User: How does a small helical protein grip a surface where aromatic rings and aliphatic side chains lie among charges of both signs? My target is melanoma inhibitory activity protein 2.

Target sequence: MAELGVYRTLLLVISLAKCLEGTKLLADFKKCGDLECETLISRVLALRDYRGPDCRYLNFTKGEEISVYVKLAGEREDLWAGSKGKDFGYFPREAVQIEEVFISEEVQISTKVSISVVN

Starting binder, 67 residues: NNNSSGRRTEAERARIRRLAQMVIFEAYDSGEPEALRLAERLAILAERGEDPDEILELMRQIKAILQ

The predicted pose of the binder on its target:
């Protein structure tokens, strides 16, 4: 019986449903190194432990390095997003210190694709 | 469509997984029911790190809904 695989899938679905119950996270705009946010913006060092309120946030411990790919703009400019190992998520920009910047320009993009792109 | 993607490097798979997670969170914030349904499937595949071609296809479908 494959109950273990079923349990893991069920737990994942329950965890994702809890993300849907969270408050709005994304601002209307973000800044990235390219239009698809594939370009590494910077490498940063965690200044403290951080555990986010839901699955959209990146958890880390002091001293870990994080690769930044997105900077929310406008009302949520307090948040950046990036990866640590296989995990990707949002975190407070104040919790990290920039170690190296890899881009010279940022582009501003709608976080909802159907929202107009300013020329 | 008989799209045959060749073997992908570990770095390319990691990039695809990262982009998938980004699309998933955008779908969640959009509230669009069809995008949410596809994002649930995408999240399962991204968590397991398997089937990069299906991940890319789901990303395209979600982006098309969100435009």
């Amino acid at each position: 019986m494959a109950e273990l695989g079923v349990y893991r899938t069920l737990l994942l679905v329950i965890s994702l449903a809890k993300c849907l119950e969270g408050t709005k996270l994304l601002a209307d705009f973000k800044k990235c190194g390219d239009l698809e946010c594939e370009t590494l913006i910077s490498r940063v060092l965690a200044l403290r432990d951080y555990r986010g309120p839901d699955c959209r946030y990146l958890n880390f411990t002091k001293g870990e390095e994080i690769s930044v790919y997105v900077k929310l703009a406008g009302e949520r400019e307090d948040l950046w997003a990036g990866s640590k190992g296989k995990d990707f998520g949002y975190f407070p920009r104040e919790a990290v210190q920039i170690e190296e910047v890899f881009i010279s320009e940022e582009v501003q993009i709608s976080t909802k694709v159907s929202i107009s792109v300013v020329n | 469509n008989n799209n045959s993607s060749g073997r992908r490097t570990e770095a390319e798979r990691a990039r695809i997984r990262r982009l998938a997670q980004m699309v998933i969170f955008e779908a969640y914030d959009s509230g669009e029911p069809e995008a949410l349904r596809l994002a649930e499937r995408l999240a399962i595949l991204a968590e397991r790190g398997e089937d990069p071609d299906e991940i890319l296809e789901l990303m395209r479908q979600i982006k098309a809904i969100l435009q």

Model: It has to cover the nonpolar patches while giving nearby charges a partner or access to water. Here the binder's first helix lies across target Y69, F88 and Y90, with salt bridges to target K24, K30, E38 and R56. All structures and outcomes here are computed by a prediction model, not measured, and real binding may differ.

User: Is L19→V + E40→D + E47→W + R48→F an upgrade over the starting binder?

Model: No, it's a predicted downgrade. Binder V19 still meets target E38, and F48 reaches target T9. But the shorter D40 leaves target L16, W47 only grazes target L12, and binder D29 loses its hydrogen bond to the backbone of target L26.

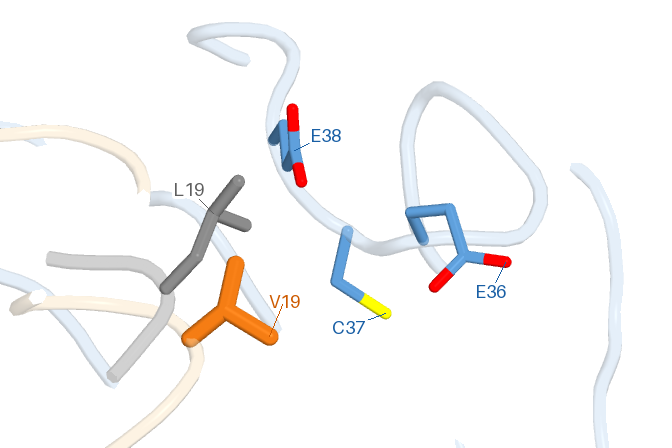
Binder L19→V beside target E36, C37 and E38, with the old side chain gray, the new one orange and target residues blue. Dashes in these pictures mark polar contacts in a single prediction; the description keeps to bonds found in a majority of the models.

User: Does F25→S + E26→D + D29→K + L36→W bring stronger binding?

Model: No, predicted binding weakens sharply, with no reliable pose. Binder F25 rests on target R56, F88 and Y90, which serine is too small to cover. Lysine also reverses the charge of binder D29, the partner of target K24 and R56. Either could contribute.

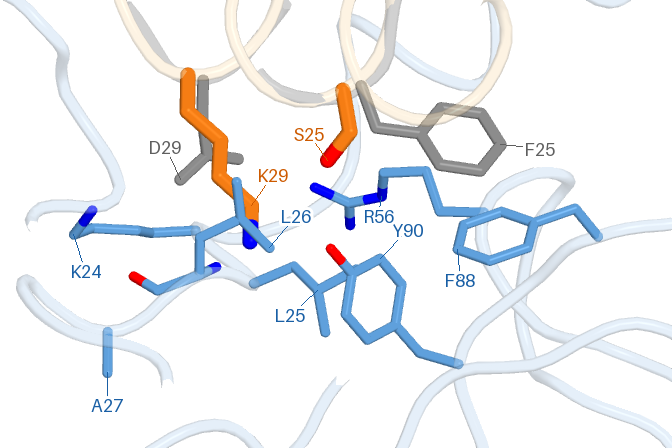
Binder D29→K and F25→S overlaid on the earlier pose, near target K24, R56, F88 and Y90.

User: Does E26→L + D29→N + L36→I + E47→K weaken or strengthen the association?

Model: It weakens it greatly in the model, which cannot place the binder confidently. The variant neutralizes binder E26, paired with target K30, along with D29, so lost salt bridges are a plausible cause.

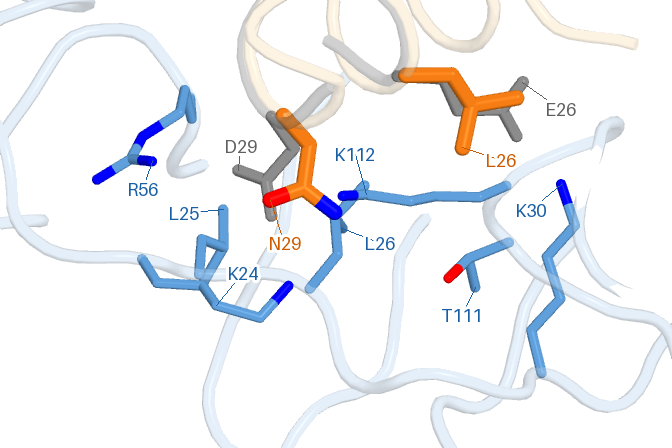
Binder D29→N and E26→L overlaid on the earlier pose, near target K24, K30 and R56.

User: What happens to binding with R17→E + L19→H + F25→L + L66→F?

Model: It is expected to deteriorate badly, and the pose becomes uncertain. Leucine keeps binder position 25 nonpolar but lacks a flat ring to lay against target F88 and Y90. The accompanying mutations may matter too.

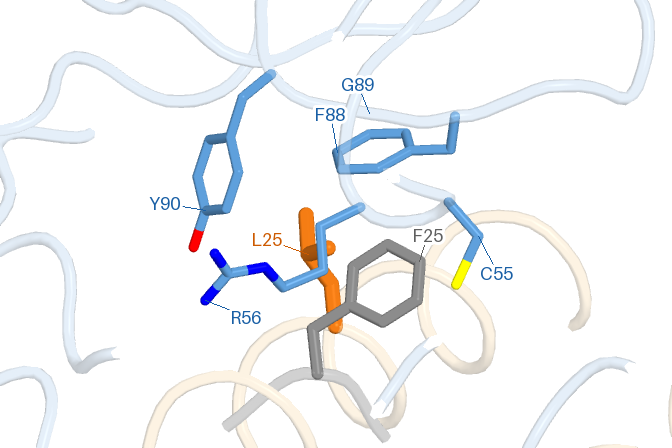
Binder F25→L with target R56, F88 and Y90.

User: I only have budget for improvements. Does R18→W + F25→Q + Y28→I + L66→F qualify?

Model: It doesn't; predicted binding is about flat, though the binder sits differently. Its R18 lies on target Y69 and F88, whereas W18 covers F88, G89 and Y90 and hydrogen-bonds to the R56 backbone. Binder Q25 moves to target G22 and T23, and I28 to L10, V13 and I14. Tryptophan may take over the lost ring's job.

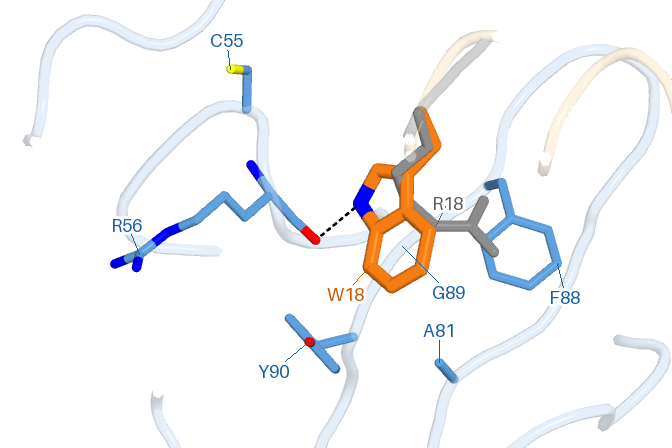
Binder R18→W near target R56, F88 and Y90, with the old binder overlaid on the new pose.

User: Is F25→K + E40→A + R48→F + L66→V bad news?

Model: Yes, predicted binding falls steeply and no dependable pose emerges. In the original arrangement, binder K25 would put a positive charge beside target R56, and A40 would offer less surface to target L16.

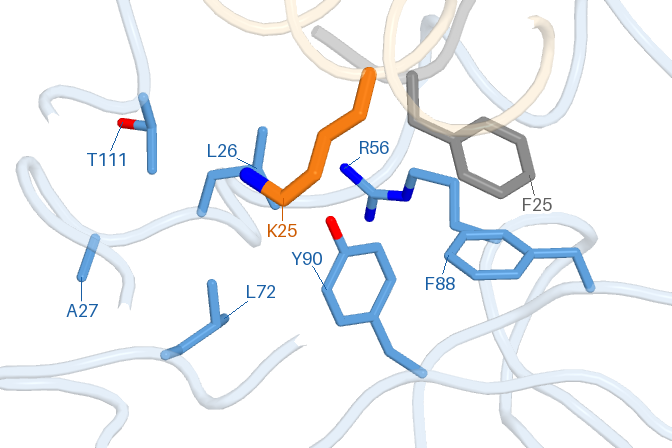
Binder F25→K overlaid on the earlier pose, near target R56, F88 and Y90.

User: Is Q21→R + V23→T + E32→D + D51→N an upgrade?

Model: No, the model marks it down. Binder R21 still touches target F88 but lacks glutamine's hydrogen bond to that backbone. The other mutated residues make no lasting contact. Elsewhere, binder M22 loses target V70, Y28 loses target L16, and D29 loses its salt bridge to target K24.

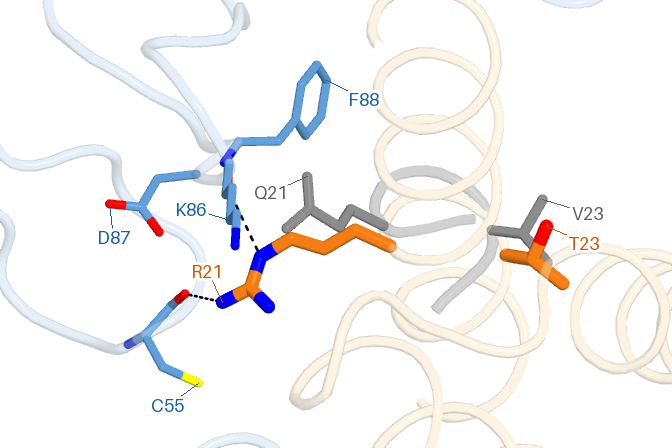
Binder Q21→R and V23→T with target K86, D87 and F88.

User: Does R18→I + E26→Y + D29→L + L36→M tighten binding?

Model: No, computed binding is far weaker, without a trustworthy pose. Both binder acids give way to largely nonpolar groups, presumably leaving target K24, K30 and R56 unpartnered.

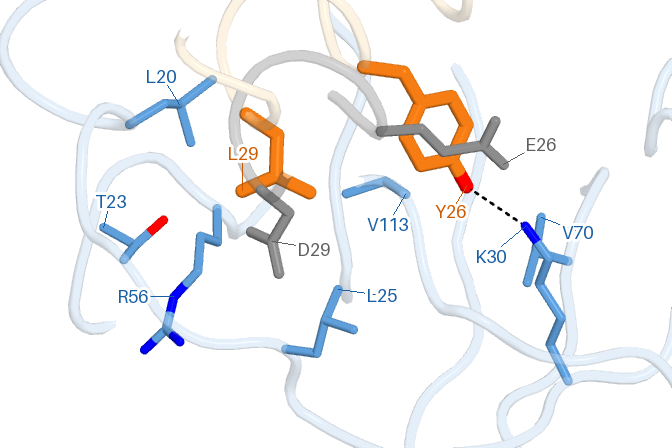
Binder D29→L and E26→Y with target L25, K30 and R56.

User: Which way does Y28→N + D29→P + S30→K + Q67→R move the association?

Model: Toward much weaker predicted binding, with no settled pose. Asparagine offers little to target L16, C19 and L20, where binder Y28 rests. Proline removes the charge of binder D29 and may distort the helix.

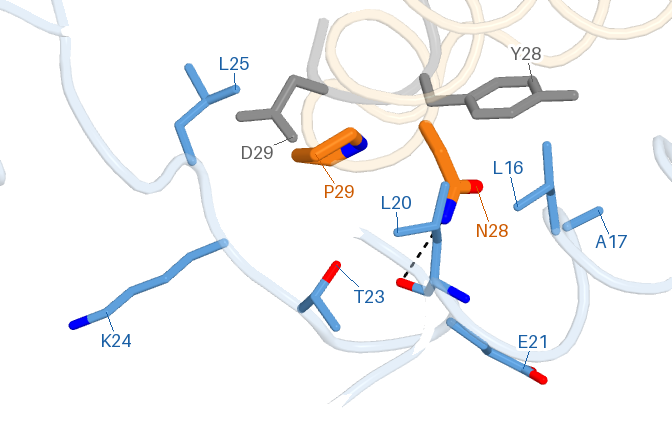
Binder D29→P and Y28→N with target L16, L20 and K24.

User: What happens when the binder carries R18→F + F25→M + L66→Y + Q67→E?

Model: Binding probably deteriorates severely, as the model finds no convincing pose. Flexible methionine may fit target F88 and Y90 less well than a ring, and an aromatic at binder position 18 does not rescue this combination.

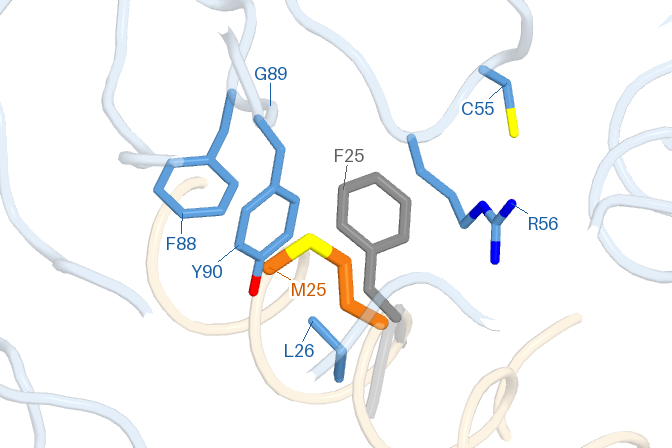
Binder F25→M overlaid on the earlier pose, near target R56, F88 and Y90.

User: Does R18→E + Q21→D + L36→F + A43→V earn a place in my budget?

Model: It doesn't; expected binding drops heavily and the placement is unreliable. Binder R18 and Q21 both lean on target F88, and shorter, acidic side chains probably cover that ring poorly.

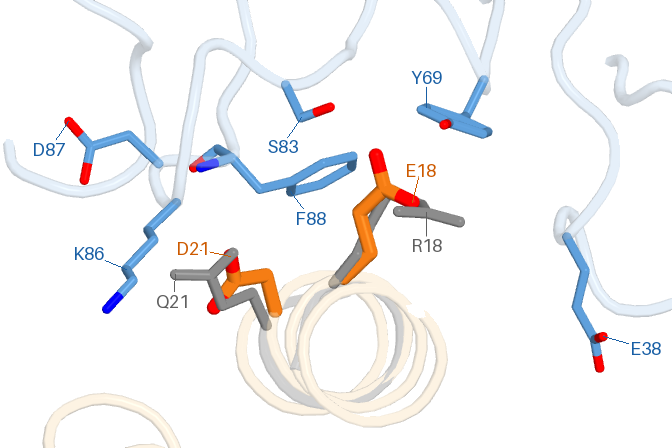
Binder R18→E and Q21→D overlaid on the earlier pose, near target E38, Y69 and F88.

User: Should Q21→Y + F25→Q + E26→D + A43→L worry me?

Model: Yes, the prediction is much worse, with no clear pose. Binder position 25 loses its ring, this time without W18, and D26 may fall short of target K30. Tyrosine's own effect can't be separated out.

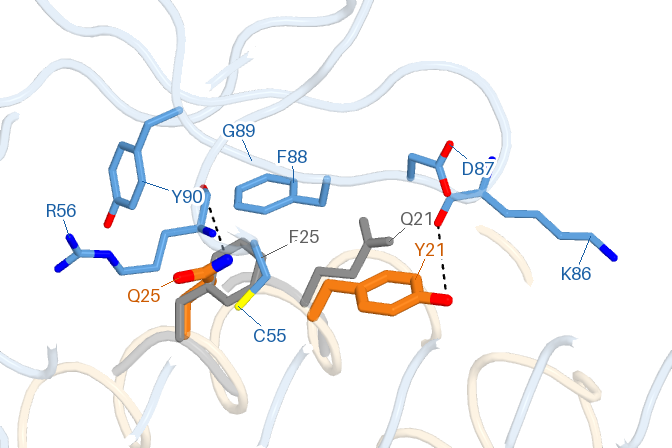
Binder F25→Q and Q21→Y with target R56, F88 and Y90.

User: Is R17→F + F25→H + E26→V + E47→L a step up?

Model: No, it's a large predicted step down, and the docking is uncertain. Histidine gives binder position 25 a smaller, more polar ring, while V26 cannot form a salt bridge with target K30.

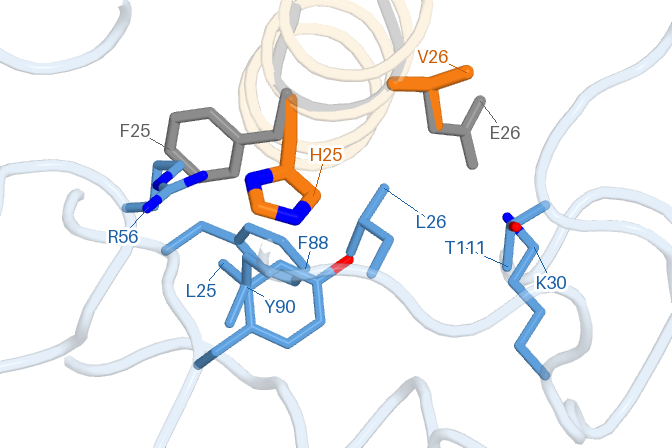
Binder F25→H and E26→V overlaid on the earlier pose, near target K30, F88 and Y90.

User: Does Q21→H + E26→D give stronger binding?

Model: No, modelled binding weakens drastically and no firm pose remains. Aspartate keeps the charge but is a carbon shorter, so reach toward target K30 may matter. Histidine could also disturb the contact with target F88.

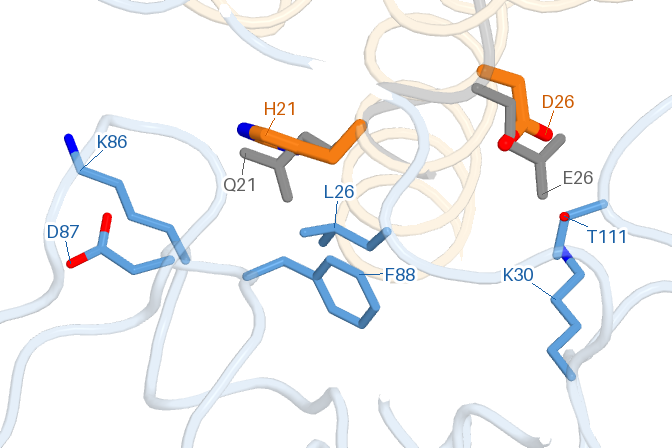
Binder Q21→H and E26→D with target L26, K30 and F88.

User: Does Q21→Y + L36→V + E40→D + K63→R loosen or strengthen the association?

Model: It strengthens it in the prediction, making this the best design so far. Binder Y21 gives up the backbone hydrogen bond but lays a ring against target F88, a plausible gain. V36 keeps target L20, and R63 brushes target V113. The binder's second helix loses its contacts with target L12 and L16, suggesting they are dispensable. No mutation can take sole credit.

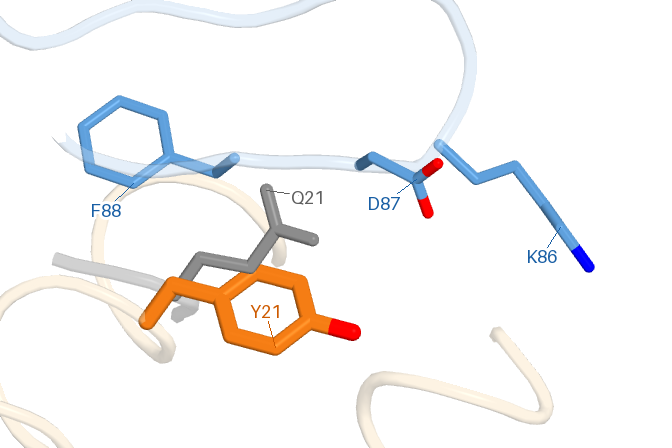
Binder Q21→Y with target K86, D87 and F88.

User: What happens if that design also carries L19→K + F25→Y?

Model: Predicted binding improves, and both mutations carry forward. Binder L19 only rests against target E38, whereas K19 forms a salt bridge with target E36 and a hydrogen bond to its backbone. Binder Y25 keeps the packing on target R56, F88 and Y90 and adds hydrogen bonds to the C55 and F88 backbones. Either or both may explain the gain.

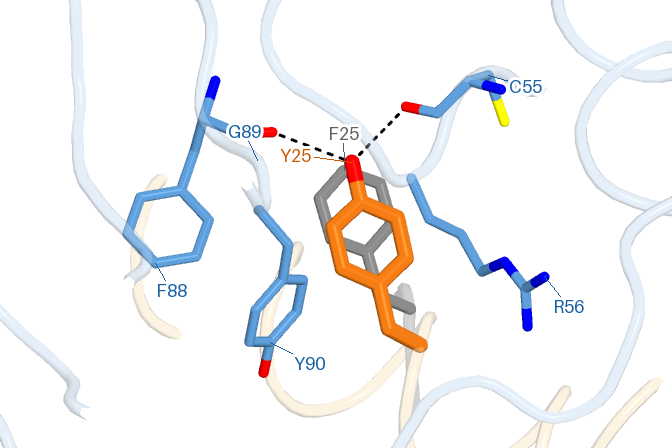
Binder F25→Y with target C55, R56, F88 and Y90.

User: Is R7→K + V23→T + A43→Y + I44→E worth the budget, on top of that design?

Model: It is; computed binding rises over the best design so far, and these mutations stay. Binder A43 has no steady contact by now, while the larger Y43 reaches target C55. K7, T23 and E44, like the residues they replace, stay off the target. Tyrosine is the visible candidate, though it is not tested alone.

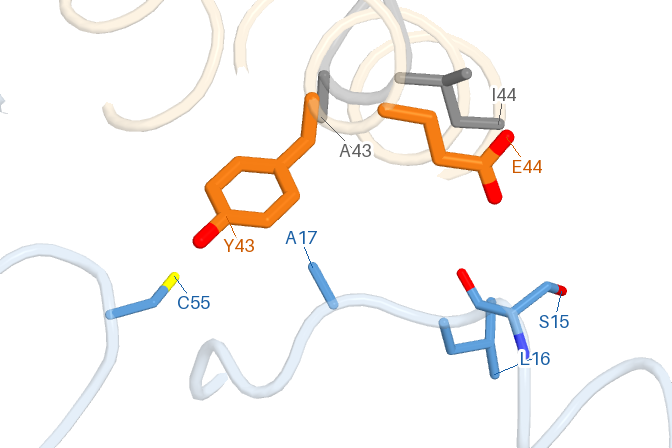
Binder A43→Y and I44→E with target S15, L16 and C55.

User: Which design is best overall, and what does this target want?

Model: This last variant, which has a confidently modelled interface and is predicted to bind far better than the start.

Final binder: NNNSSGKRTEAERARIRRKAYMTIYEAYDSGEPEAVRLADRLYELAERGEDPDEILELMRQIRAILQ

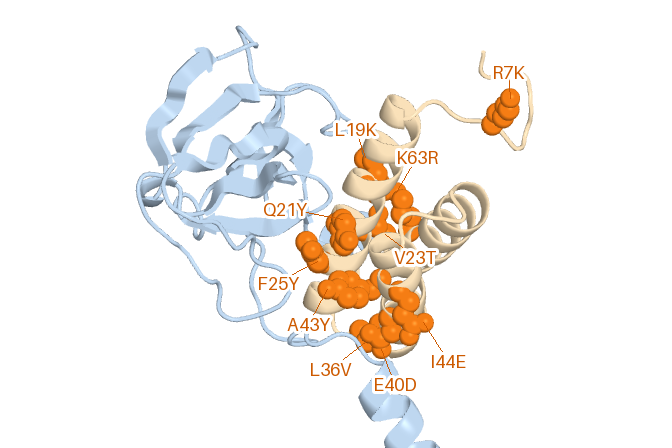
The final complex, with the target pale blue, the binder pale orange and side chains that differ from the start as orange spheres.

The predictions favor a first helix that surrounds target F88 with binder R18, Y21, M22 and Y25. Position 25 appears to suit a six-membered aromatic ring, with tyrosine adding backbone hydrogen bonds. Binder Y28 and Y43 extend the packing to target C19 and C55.

Around that core, they favor matched charges: binder R15 with target E38, K19 with target E36, E26 with target K30, and D29 with target R56. Binder R17 near target K86 and D40 near target E21 remain like-charge pairs, apparently tolerated.

They argue against replacing binder E26 or D29, even with close relatives, and against small, aliphatic or charged side chains at position 25. These mutations always come in combinations, so their individual costs are inferred.